# Editing a nanobody against a Collimonas transposase

The target is a putative IS4/5 family transposase (DUF4096) from Collimonas, possibly a single domain of it.

Target sequence: MLIYGEKLADDHWKKIDFILSRPKSAHHFRKDNRLFIEAVLWIVLNHESWRNLPPRFGKWPAHYLRLLDWHQRKIWHALAHSQIEDRELQFLLDKIVLFCERFDQNRQ

Starting nanobody: QVQLVESGGGLVQAGGSLRLSCAASGSISRMLFAGWYRQAPGKQRELVAAIVGSDDIYYADSVKGRFTLSRDNAKNTVYLQMNSLKPEDTAVYYCNVFSRGNYWGQGTQVTVSS

Structure prediction before any mutation:
Amino acid sequence: MLIYGEKLADDHWKKIDFILSRPKSAHHFRKDNRLFIEAVLWIVLNHESWRNLPPRFGKWPAHYLRLLDWHQRKIWHALAHSQIEDRELQFLLDKIVLFCERFDQNRQ
Amino acid sequence: QVQLVESGGGLVQAGGSLRLSCAASGSISRMLFAGWYRQAPGKQRELVAAIVGSDDIYYADSVKGRFTLSRDNAKNTVYLQMNSLKPEDTAVYYCNVFSRGNYWGQGTQVTVSS
């Protein structure tokens, strides 16, 4: 049984979208950000391999590359530290931030 | 500071095989993403095959069963074994590696004659 559902709640998406649209990060807008964030949450919260991403999300390498790009640009960190008043959304964003720390490891 | 050097392209008859290599030069940290794209004249660049982590491998539907992607971490090299080649596989093939940065090769021409 999946631990996390497959869709981001509308109000959670609106909060994320508002933060992403601020002038500091308004350099570009991507119409598919919601689908991308949902794909990331599905992988992160269900502890699944990327090759198992359901086909409705599209091809998984594009999402994986964007996840890396957003991590390098510190976008996940900025979202998670934007003083969100919703504890459930904060939990979701914190999980993504924690997941991405694996990309920074050289070797233990 | 990282350069990707591609090799192994060329002209081959339909049904033949080629092996593309992409060697990363310079000091490169862990390859977080490695793969091959291709672009035929007048078409958009498409992802052919990619590997992330230890064993998550993607193949485009058009090449599944014919192409095999592999990686030699000791040599920082990515290989694309292309079997049962078709004229539709004719394109410039580009290596792409994501490490501390996003790196691209210059491209290698693959031409499959009928």
């Amino acid at each position: 049984m999946l631990i996390y559902g497959e869709k981001l709640a509308d109000d959670h998406w609106k909060k994320i979208d508002f933060i992403l649209s601020r002038p500091k990060s308004a350099h570009h807008f991507r119409k598919d950000n919601r689908l991308f964030i949902e794909a990331v949450l599905w992988i992160v919260l269900n502890h699944e391999s990327w090759r198992n991403l359901p086909p409705r999300f599209g091809k998984w390498p594009a999402h994986y590359l964007r996840l890396l790009d957003w991590h390098q640009r510190k976008i996940w960190h900025a979202l998670a530290h934007s003083q969100i008043e919703d504890r459930e959304l904060q939990f979701l964003l914190d999980k993504i931030v924690l997941f991405c720390e694996r990309f920074d490891q050289n070797r233990q | 500071q990282v350069q990707l050097v591609e090799s192994g392209g060329g002209l081959v008859q339909a049904g033949g095989s080629l092996r593309l290599s992409c060697a990363a030069s310079g000091s490169i940290s862990r390859m977080l993403f490695a793969g091959w794209y291709r672009q035929a004249p007048g078409k958009q660049r498409e992802l052919v095959a990619a590997i992330v982590g230890s064993d998550d491998i993607y193949y485009a539907d058009s090449v599944k069963g014919r192409f095999t992607l592999s990686r030699d971490n000791a040599k920082n090299t990515v290989y694309l074994q292309m079997n049962s080649l078709k004229p539709e596989d004719t394109a410039v093939y580009y290596c792409n590696v994501f490490s501390r940065g996003n790196y691209w090769g210059q491209g290698t021409q693959v031409t499959v004659s009928s």

The site is largely helical, running from the target's Trp60 and Pro61 through Tyr64, Leu65 and Leu68 to Gln72, with Arg51 and Phe103 on the flanks. The binder meets it with all three CDR loops and framework residue Leu47. Numbering is sequential along each chain, without an antibody numbering scheme.

Every structure and every effect on binding here comes from computation, not experiment. Each trial edits the binder and is compared with the parent sequence, the best design up to that point.

## Trial 1: tyrosine in place of Phe33, phenylalanine in place of Ile57, tryptophan in place of Phe98

Q: What do three larger side chains do?

A: By the model, the variant is more likely to bind, and it becomes the parent sequence. Trp98 keeps phenylalanine's packing on target Leu68 and Gln72 and adds Leu65 and Asp69, suggesting that a broader ring suits this helix face. Tyr33 still rests on target Tyr64 and Leu65, while Phe57 only grazes the surface. The binder's Asp56 also gains packing on target Trp50 and a hydrogen bond to Arg51's backbone. No single edit can take the credit.

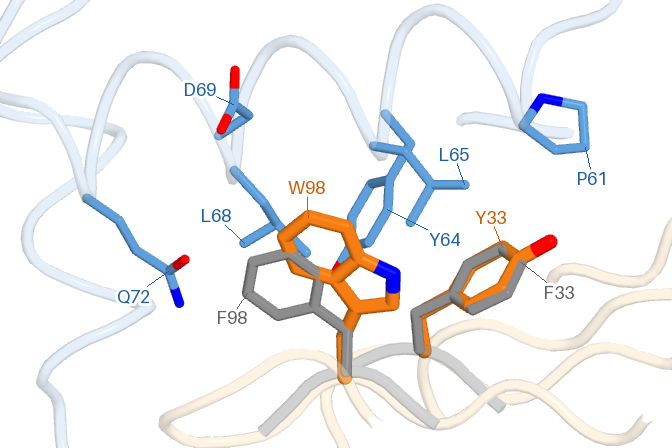
Trp98 and Tyr33 near target Tyr64, Leu65 and Leu68, with old side chains gray, new ones orange and target residues blue. These views use one predicted model apiece and draw its polar contacts as dashes; the discussion ignores those that don't recur across predictions.

## Trial 2: tyrosine in place of Val52, histidine in place of Asp56, isoleucine in place of Trp98

Q: Can three contact residues change together?

A: The variant is far less likely to bind, by the model, and has no reliable pose. Tyrosine may crowd target Trp60 and Tyr64, where Val52 packs. Histidine gives up Asp56's salt bridge to target Arg51, and isoleucine lacks Trp98's breadth.

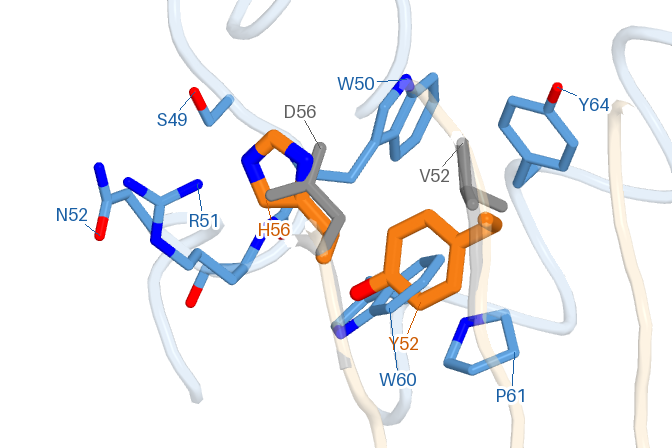
His56 and Tyr52 overlaid on the parent pose, near target Arg51, Trp60 and Tyr64.

## Trial 3: glycine in place of Arg100, glutamine in place of Asn102

Q: How does CDR3 respond?

A: The model finds this variant more likely to bind, so both edits carry forward into the parent sequence. Gly100 loses a backbone hydrogen bond to target Gln72, and Gln102 merely brushes target Leu65. These contacts do not explain the gain.

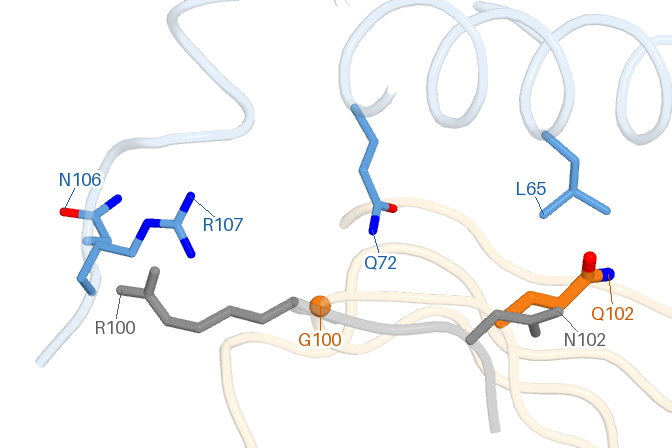
Gly100 and Gln102 near target Leu65 and Gln72.

## Trial 4: phenylalanine in place of Val52, isoleucine in place of Asn96

Q: What about two added hydrophobic groups?

A: Binding becomes far less likely, by the model, with no dependable pose. Asn96 only skims target Leu65, whereas Val52 sits against target Trp60 and Tyr64. A ring may again be too large there, though Ile96 could contribute.

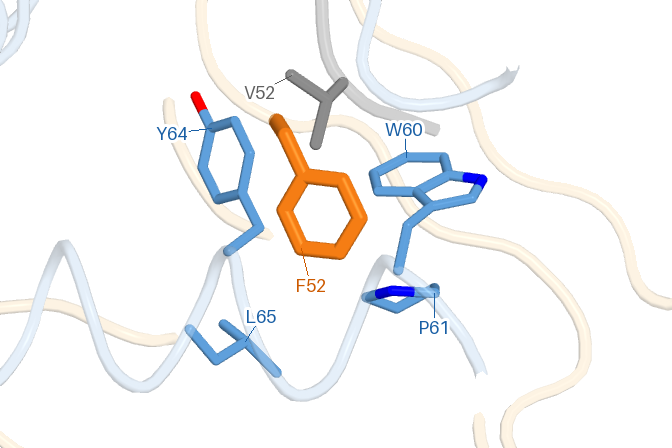
Phe52 near target Trp60 and Tyr64.

## Trial 5: lysine in place of Tyr33, threonine in place of Gly101

Q: How does a positive charge fare at 33?

A: The model rates the pair far less likely to bind and cannot place it confidently. In the parent sequence, Tyr33 covers target Pro61, Tyr64 and Leu65, a nonpolar patch that probably suits lysine poorly. Gly101 makes little contact.

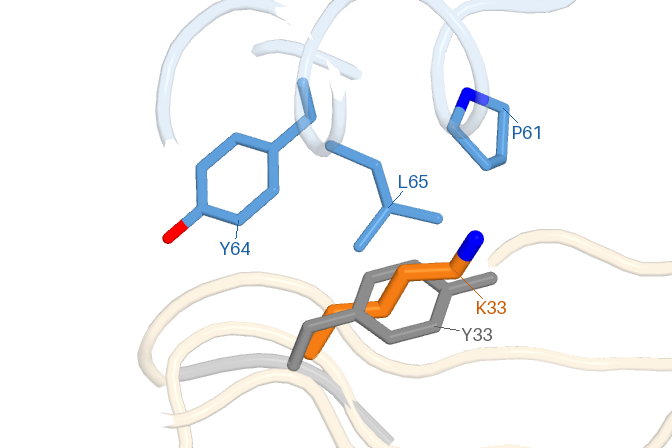
Lys33 overlaid on the parent pose, near target Pro61, Tyr64 and Leu65.

## Trial 6: alanine in place of Val52, asparagine in place of Gly101

Q: What happens when position 52 shrinks?

A: This variant is about as likely to bind, by the model, and the parent sequence stays. Ala52 still packs on target Trp60 and Tyr64, so a methyl group appears sufficient. Asn101, like glycine, just grazes target Gln72.

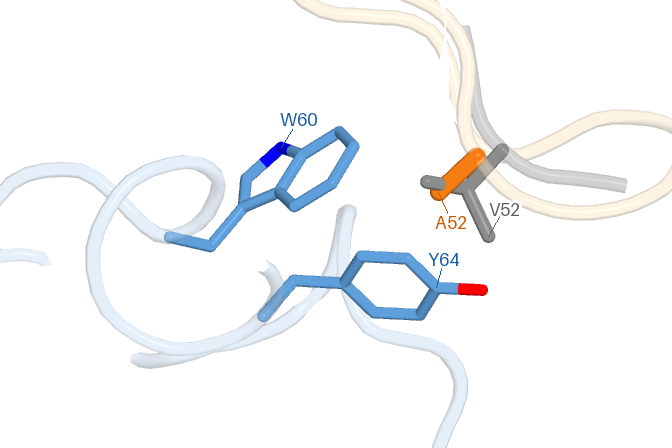
Ala52 beside target Trp60 and Tyr64.

## Trial 7: isoleucine in place of Phe57, phenylalanine in place of Trp98

Q: What follows from restoring two starting residues?

A: The design is less likely to bind, by the model. Phe98 misses target Asp69, and the binder's Asp56 loses the contacts with target Trp50 and Arg51's backbone gained in trial 1. Position 57 hardly touches the target either way, which points tentatively to the smaller ring at 98.

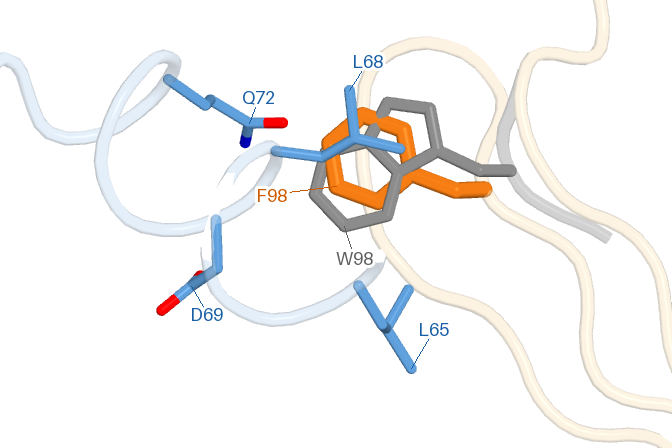
Phe98 near target Leu65, Leu68, Asp69 and Gln72.

## Trial 8: proline in place of Tyr33, leucine in place of Phe57

Q: What does proline do in CDR1?

A: By the model, binding is far less likely. The pose shifts: Pro33 packs on target Leu65 and Leu68, leaving Pro61 and Tyr64, and Leu57 has no steady contact. The binder's Leu32 and Arg30 lose hydrogen bonds to target Tyr64 and Arg102, respectively. Proline may distort the loop.

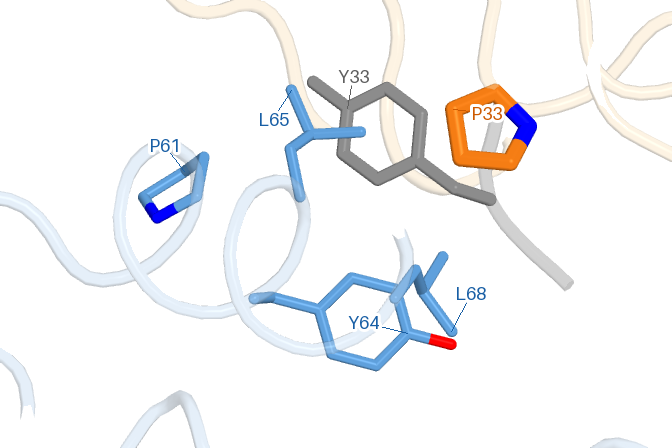
Pro33 near target Tyr64, Leu65 and Leu68.

## Trial 9: tyrosine in place of Trp98, arginine in place of Gly100, asparagine in place of Gln102

Q: How does tyrosine fare with two reversions?

A: The model judges this combination less likely to bind. Tyr98 hydrogen-bonds to target Gln72 but gives up packing on it and on Asp69. The other edits undo trial 3, so tyrosine's own effect is unclear.

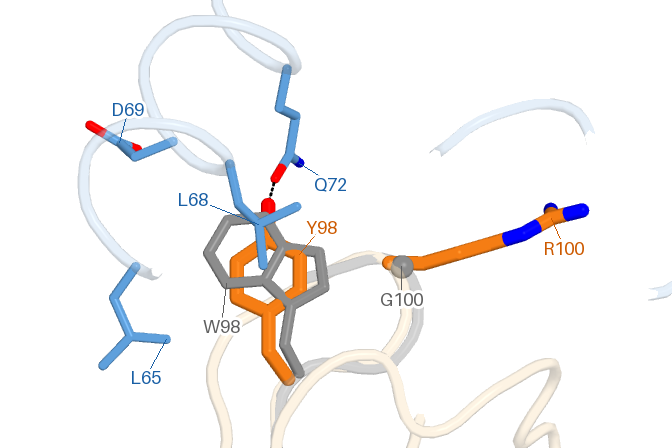
Tyr98 and Arg100 near target Leu68, Asp69 and Gln72.

## Trial 10: serine in place of Tyr33, isoleucine in place of Phe57

Q: Can a small hydroxyl side chain serve at 33?

A: The result is far less likely to bind, by the model, and its pose is uncertain. Serine probably leaves target Pro61, Tyr64 and Leu65 uncovered, while Phe57 has little contact to lose.

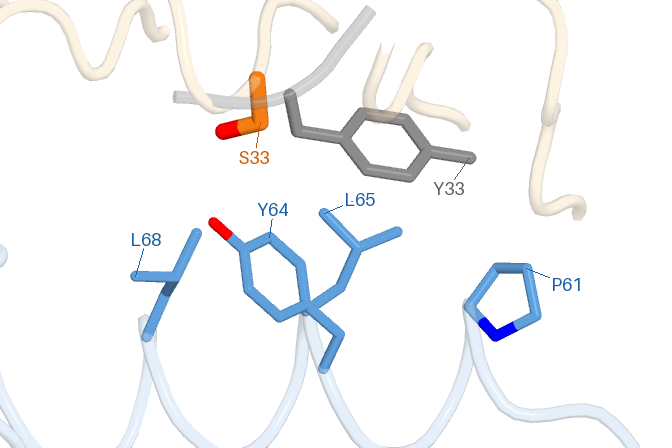
Ser33 near target Pro61, Tyr64 and Leu65.

## Trial 11: glutamine in place of Leu32, phenylalanine in place of Asp56

Q: What if two contacts switch polarity?

A: Modelled binding is far less likely, and no convincing pose emerges. Leu32 packs on target Leu68 and Phe103, an oily setting for glutamine. Phenylalanine cannot reproduce Asp56's salt bridge to target Arg51. Either mismatch could be responsible.

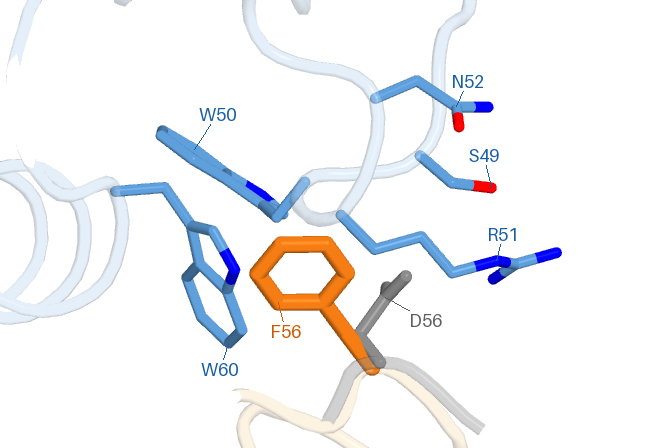
Phe56 overlaid on the parent pose, near target Trp50, Arg51 and Trp60.

## Trial 12: tyrosine in place of Leu32, threonine in place of Gly101

Q: How does a ring sit at 32?

A: The variant is far less likely to bind, by the model. Tyr32 still packs on target Leu68 and Phe103 but loses the backbone hydrogen bond to Tyr64. The binder's Arg30, Asp56 and Trp98 also shed contacts, suggesting that the ring unseats the interface. Thr101, which makes no steady contact, may share the blame.

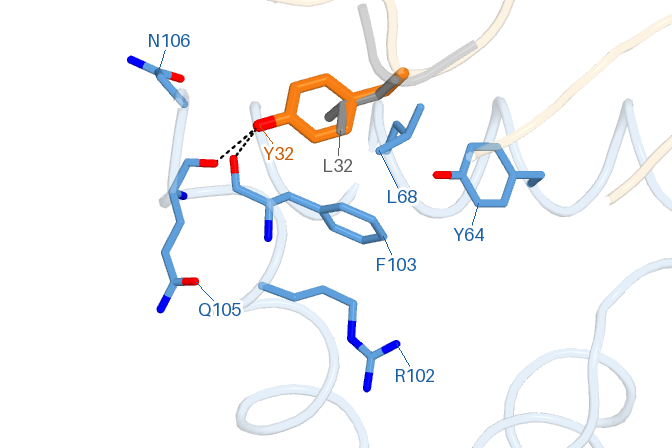
Tyr32 near target Tyr64, Leu68 and Phe103.

## Trial 13: asparagine in place of Arg30, tryptophan in place of Asp55, valine in place of Asp56

Q: What does removing three charges do?

A: It leaves the design far less likely to bind, by the model, and without a trustworthy pose. Neither replacement for the aspartates can form a salt bridge with target Arg51. Asparagine may also fall short of the target backbone at Arg102 and Gln105, where Arg30 hydrogen-bonds.

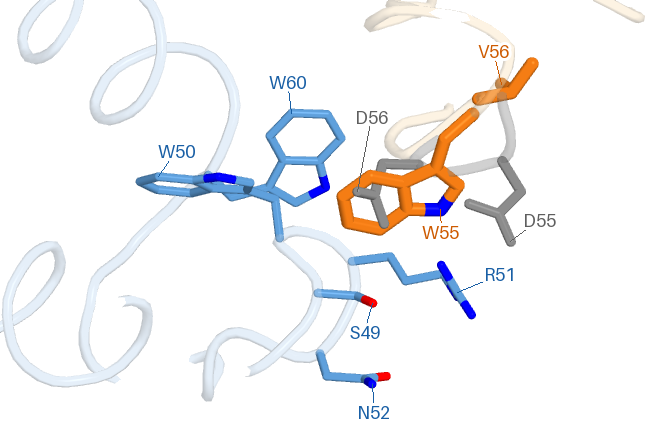
Val56 and Trp55 overlaid on the parent pose, near target Trp50, Arg51 and Trp60.

## Trial 14: asparagine in place of Val52, threonine in place of Asp55, threonine in place of Phe57

Q: How do small polar residues fare in CDR2?

A: The model sees about the same likelihood of binding, so the parent sequence stands. Asn52 keeps the packing on target Trp60 and Tyr64. Thr55 loses the salt bridge to target Arg51, while Thr57 gains a backbone hydrogen bond to target Trp60. Those changes may cancel, or Asp55 may be dispensable.

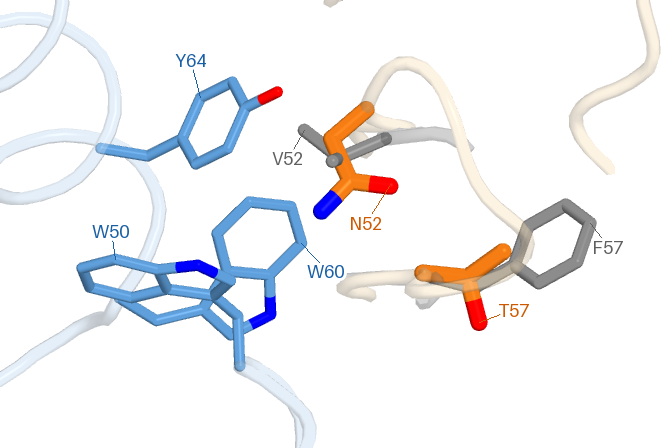
Asn52 and Thr57 near target Trp50, Trp60 and Tyr64.

## Trial 15: isoleucine in place of Tyr33, serine in place of Trp98

Q: What happens without these two rings?

A: By the model, the nanobody is far less likely to bind and cannot be placed reliably. Tyr33 and Trp98 together cover the target helix from Pro61 to Gln72, an area the smaller replacements probably cannot span.

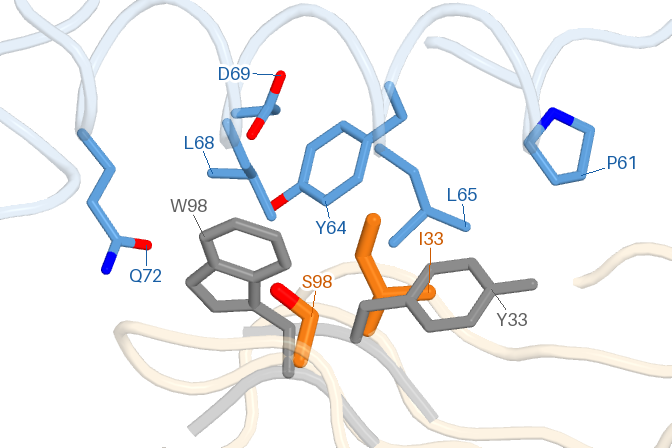
Ser98 and Ile33 overlaid on the parent pose, near target Tyr64, Leu65 and Leu68.

## Trial 16: valine in place of Asp55, leucine in place of Phe57, leucine in place of Gly100

Q: What do aliphatic residues do at the rim?

A: They make binding less likely, by the model. Val55 packs on target Arg51 instead of pairing with its charge, and both leucines make only glancing contact. Since trial 14 tolerates losing that salt bridge, exposed hydrophobic surface may be part of the cost.

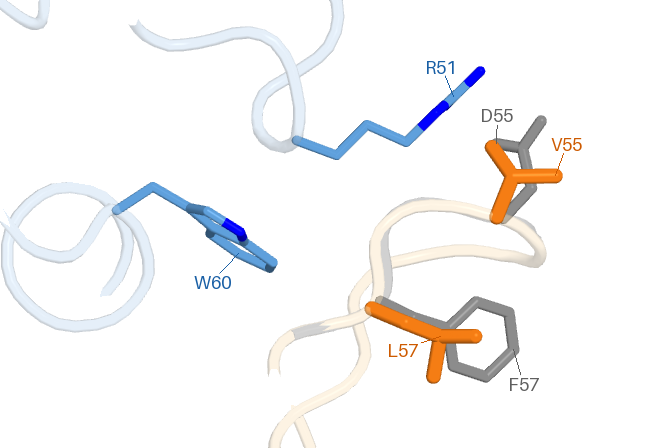
Val55 and Leu57 near target Arg51 and Trp60.

## Trial 17: glutamate in place of Tyr33, phenylalanine in place of Asp55

Q: What if an acid and a ring trade positions?

A: The model makes this variant far less likely to bind, with no credible pose. Glutamate would bring charge to the nonpolar patch at target Pro61, Tyr64 and Leu65, while phenylalanine removes one salt bridge to target Arg51.

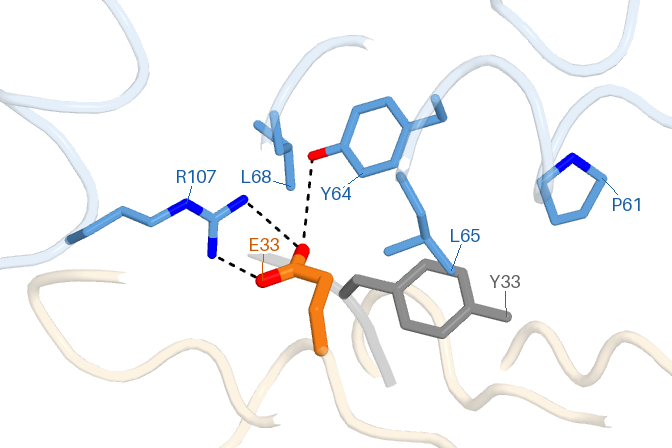
Glu33 near target Pro61, Tyr64 and Leu65.

## Trial 18: glutamate in place of Tyr58, methionine in place of Trp98

Q: Can flexible side chains stand in for rings?

A: This pair is far less likely to bind, by the model, and its placement is unresolved. Tyr58 lies against target Lys59, Trp60 and Pro61, and Trp98 across the helix. Both replacements offer less flat packing surface, though their effects cannot be separated.

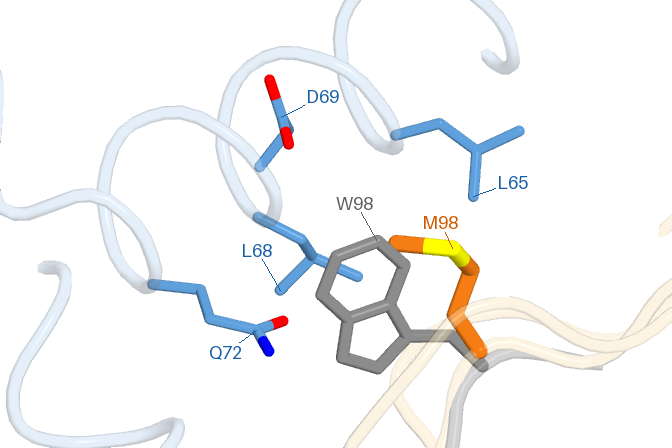
Met98 overlaid on the parent pose, near target Leu65, Leu68, Asp69 and Gln72.

## Trial 19: phenylalanine in place of Tyr33, isoleucine in place of Gly101

Q: Does the hydroxyl at 33 matter?

A: The variant is less likely to bind, by the model. Phe33 keeps target Tyr64 and Leu65 but loses Pro61, as does the binder's Ala50. Tyrosine's extra reach may help, although Ile101, with no steady contact, could also be responsible.

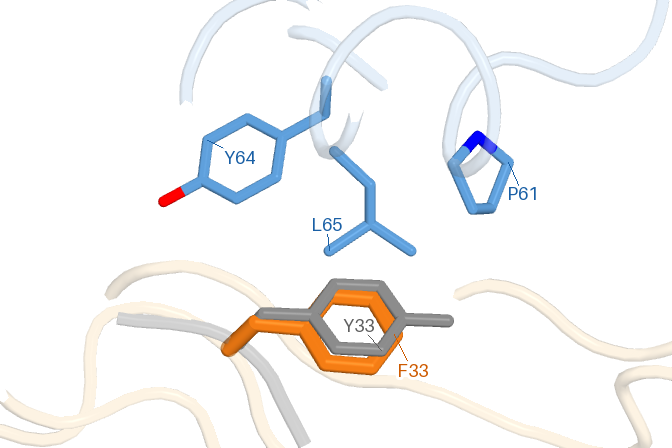
Phe33 near target Pro61, Tyr64 and Leu65.

## The final design

The best design comes from trial 3 and carries Tyr33, Phe57, Trp98, Gly100 and Gln102. By the model, it is far more likely to bind than the start, and its interface is confidently predicted.

Final sequence: QVQLVESGGGLVQAGGSLRLSCAASGSISRMLYAGWYRQAPGKQRELVAAIVGSDDFYYADSVKGRFTLSRDNAKNTVYLQMNSLKPEDTAVYYCNVWSGGQYWGQGTQVTVSS

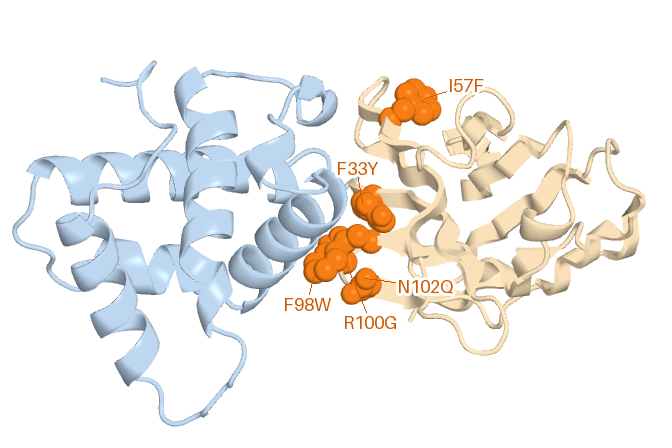
The final complex, with the target pale blue, the binder pale orange and changed side chains as orange spheres.

## What this target wants

The predictions favor broad aromatic side chains along the target's helix: binder Tyr33 over Pro61, Tyr64 and Leu65, and binder Trp98 over Leu65, Leu68, Asp69 and Gln72. They also favor keeping Tyr58 against target Trp60, Leu32 against target Leu68 and Phe103, and Arg30 within reach of the target backbone. Binder Asp56 supplies the acid for target Arg51, while Asp55 seems more negotiable. Position 52 appears to need something small, such as valine, alanine or asparagine.

The predictions disfavor rings at 32 or 52, non-aromatic residues at 33 or 98, and loss of the acid at 56. Because every trial combines edits, these preferences are inferences from patterns across trials.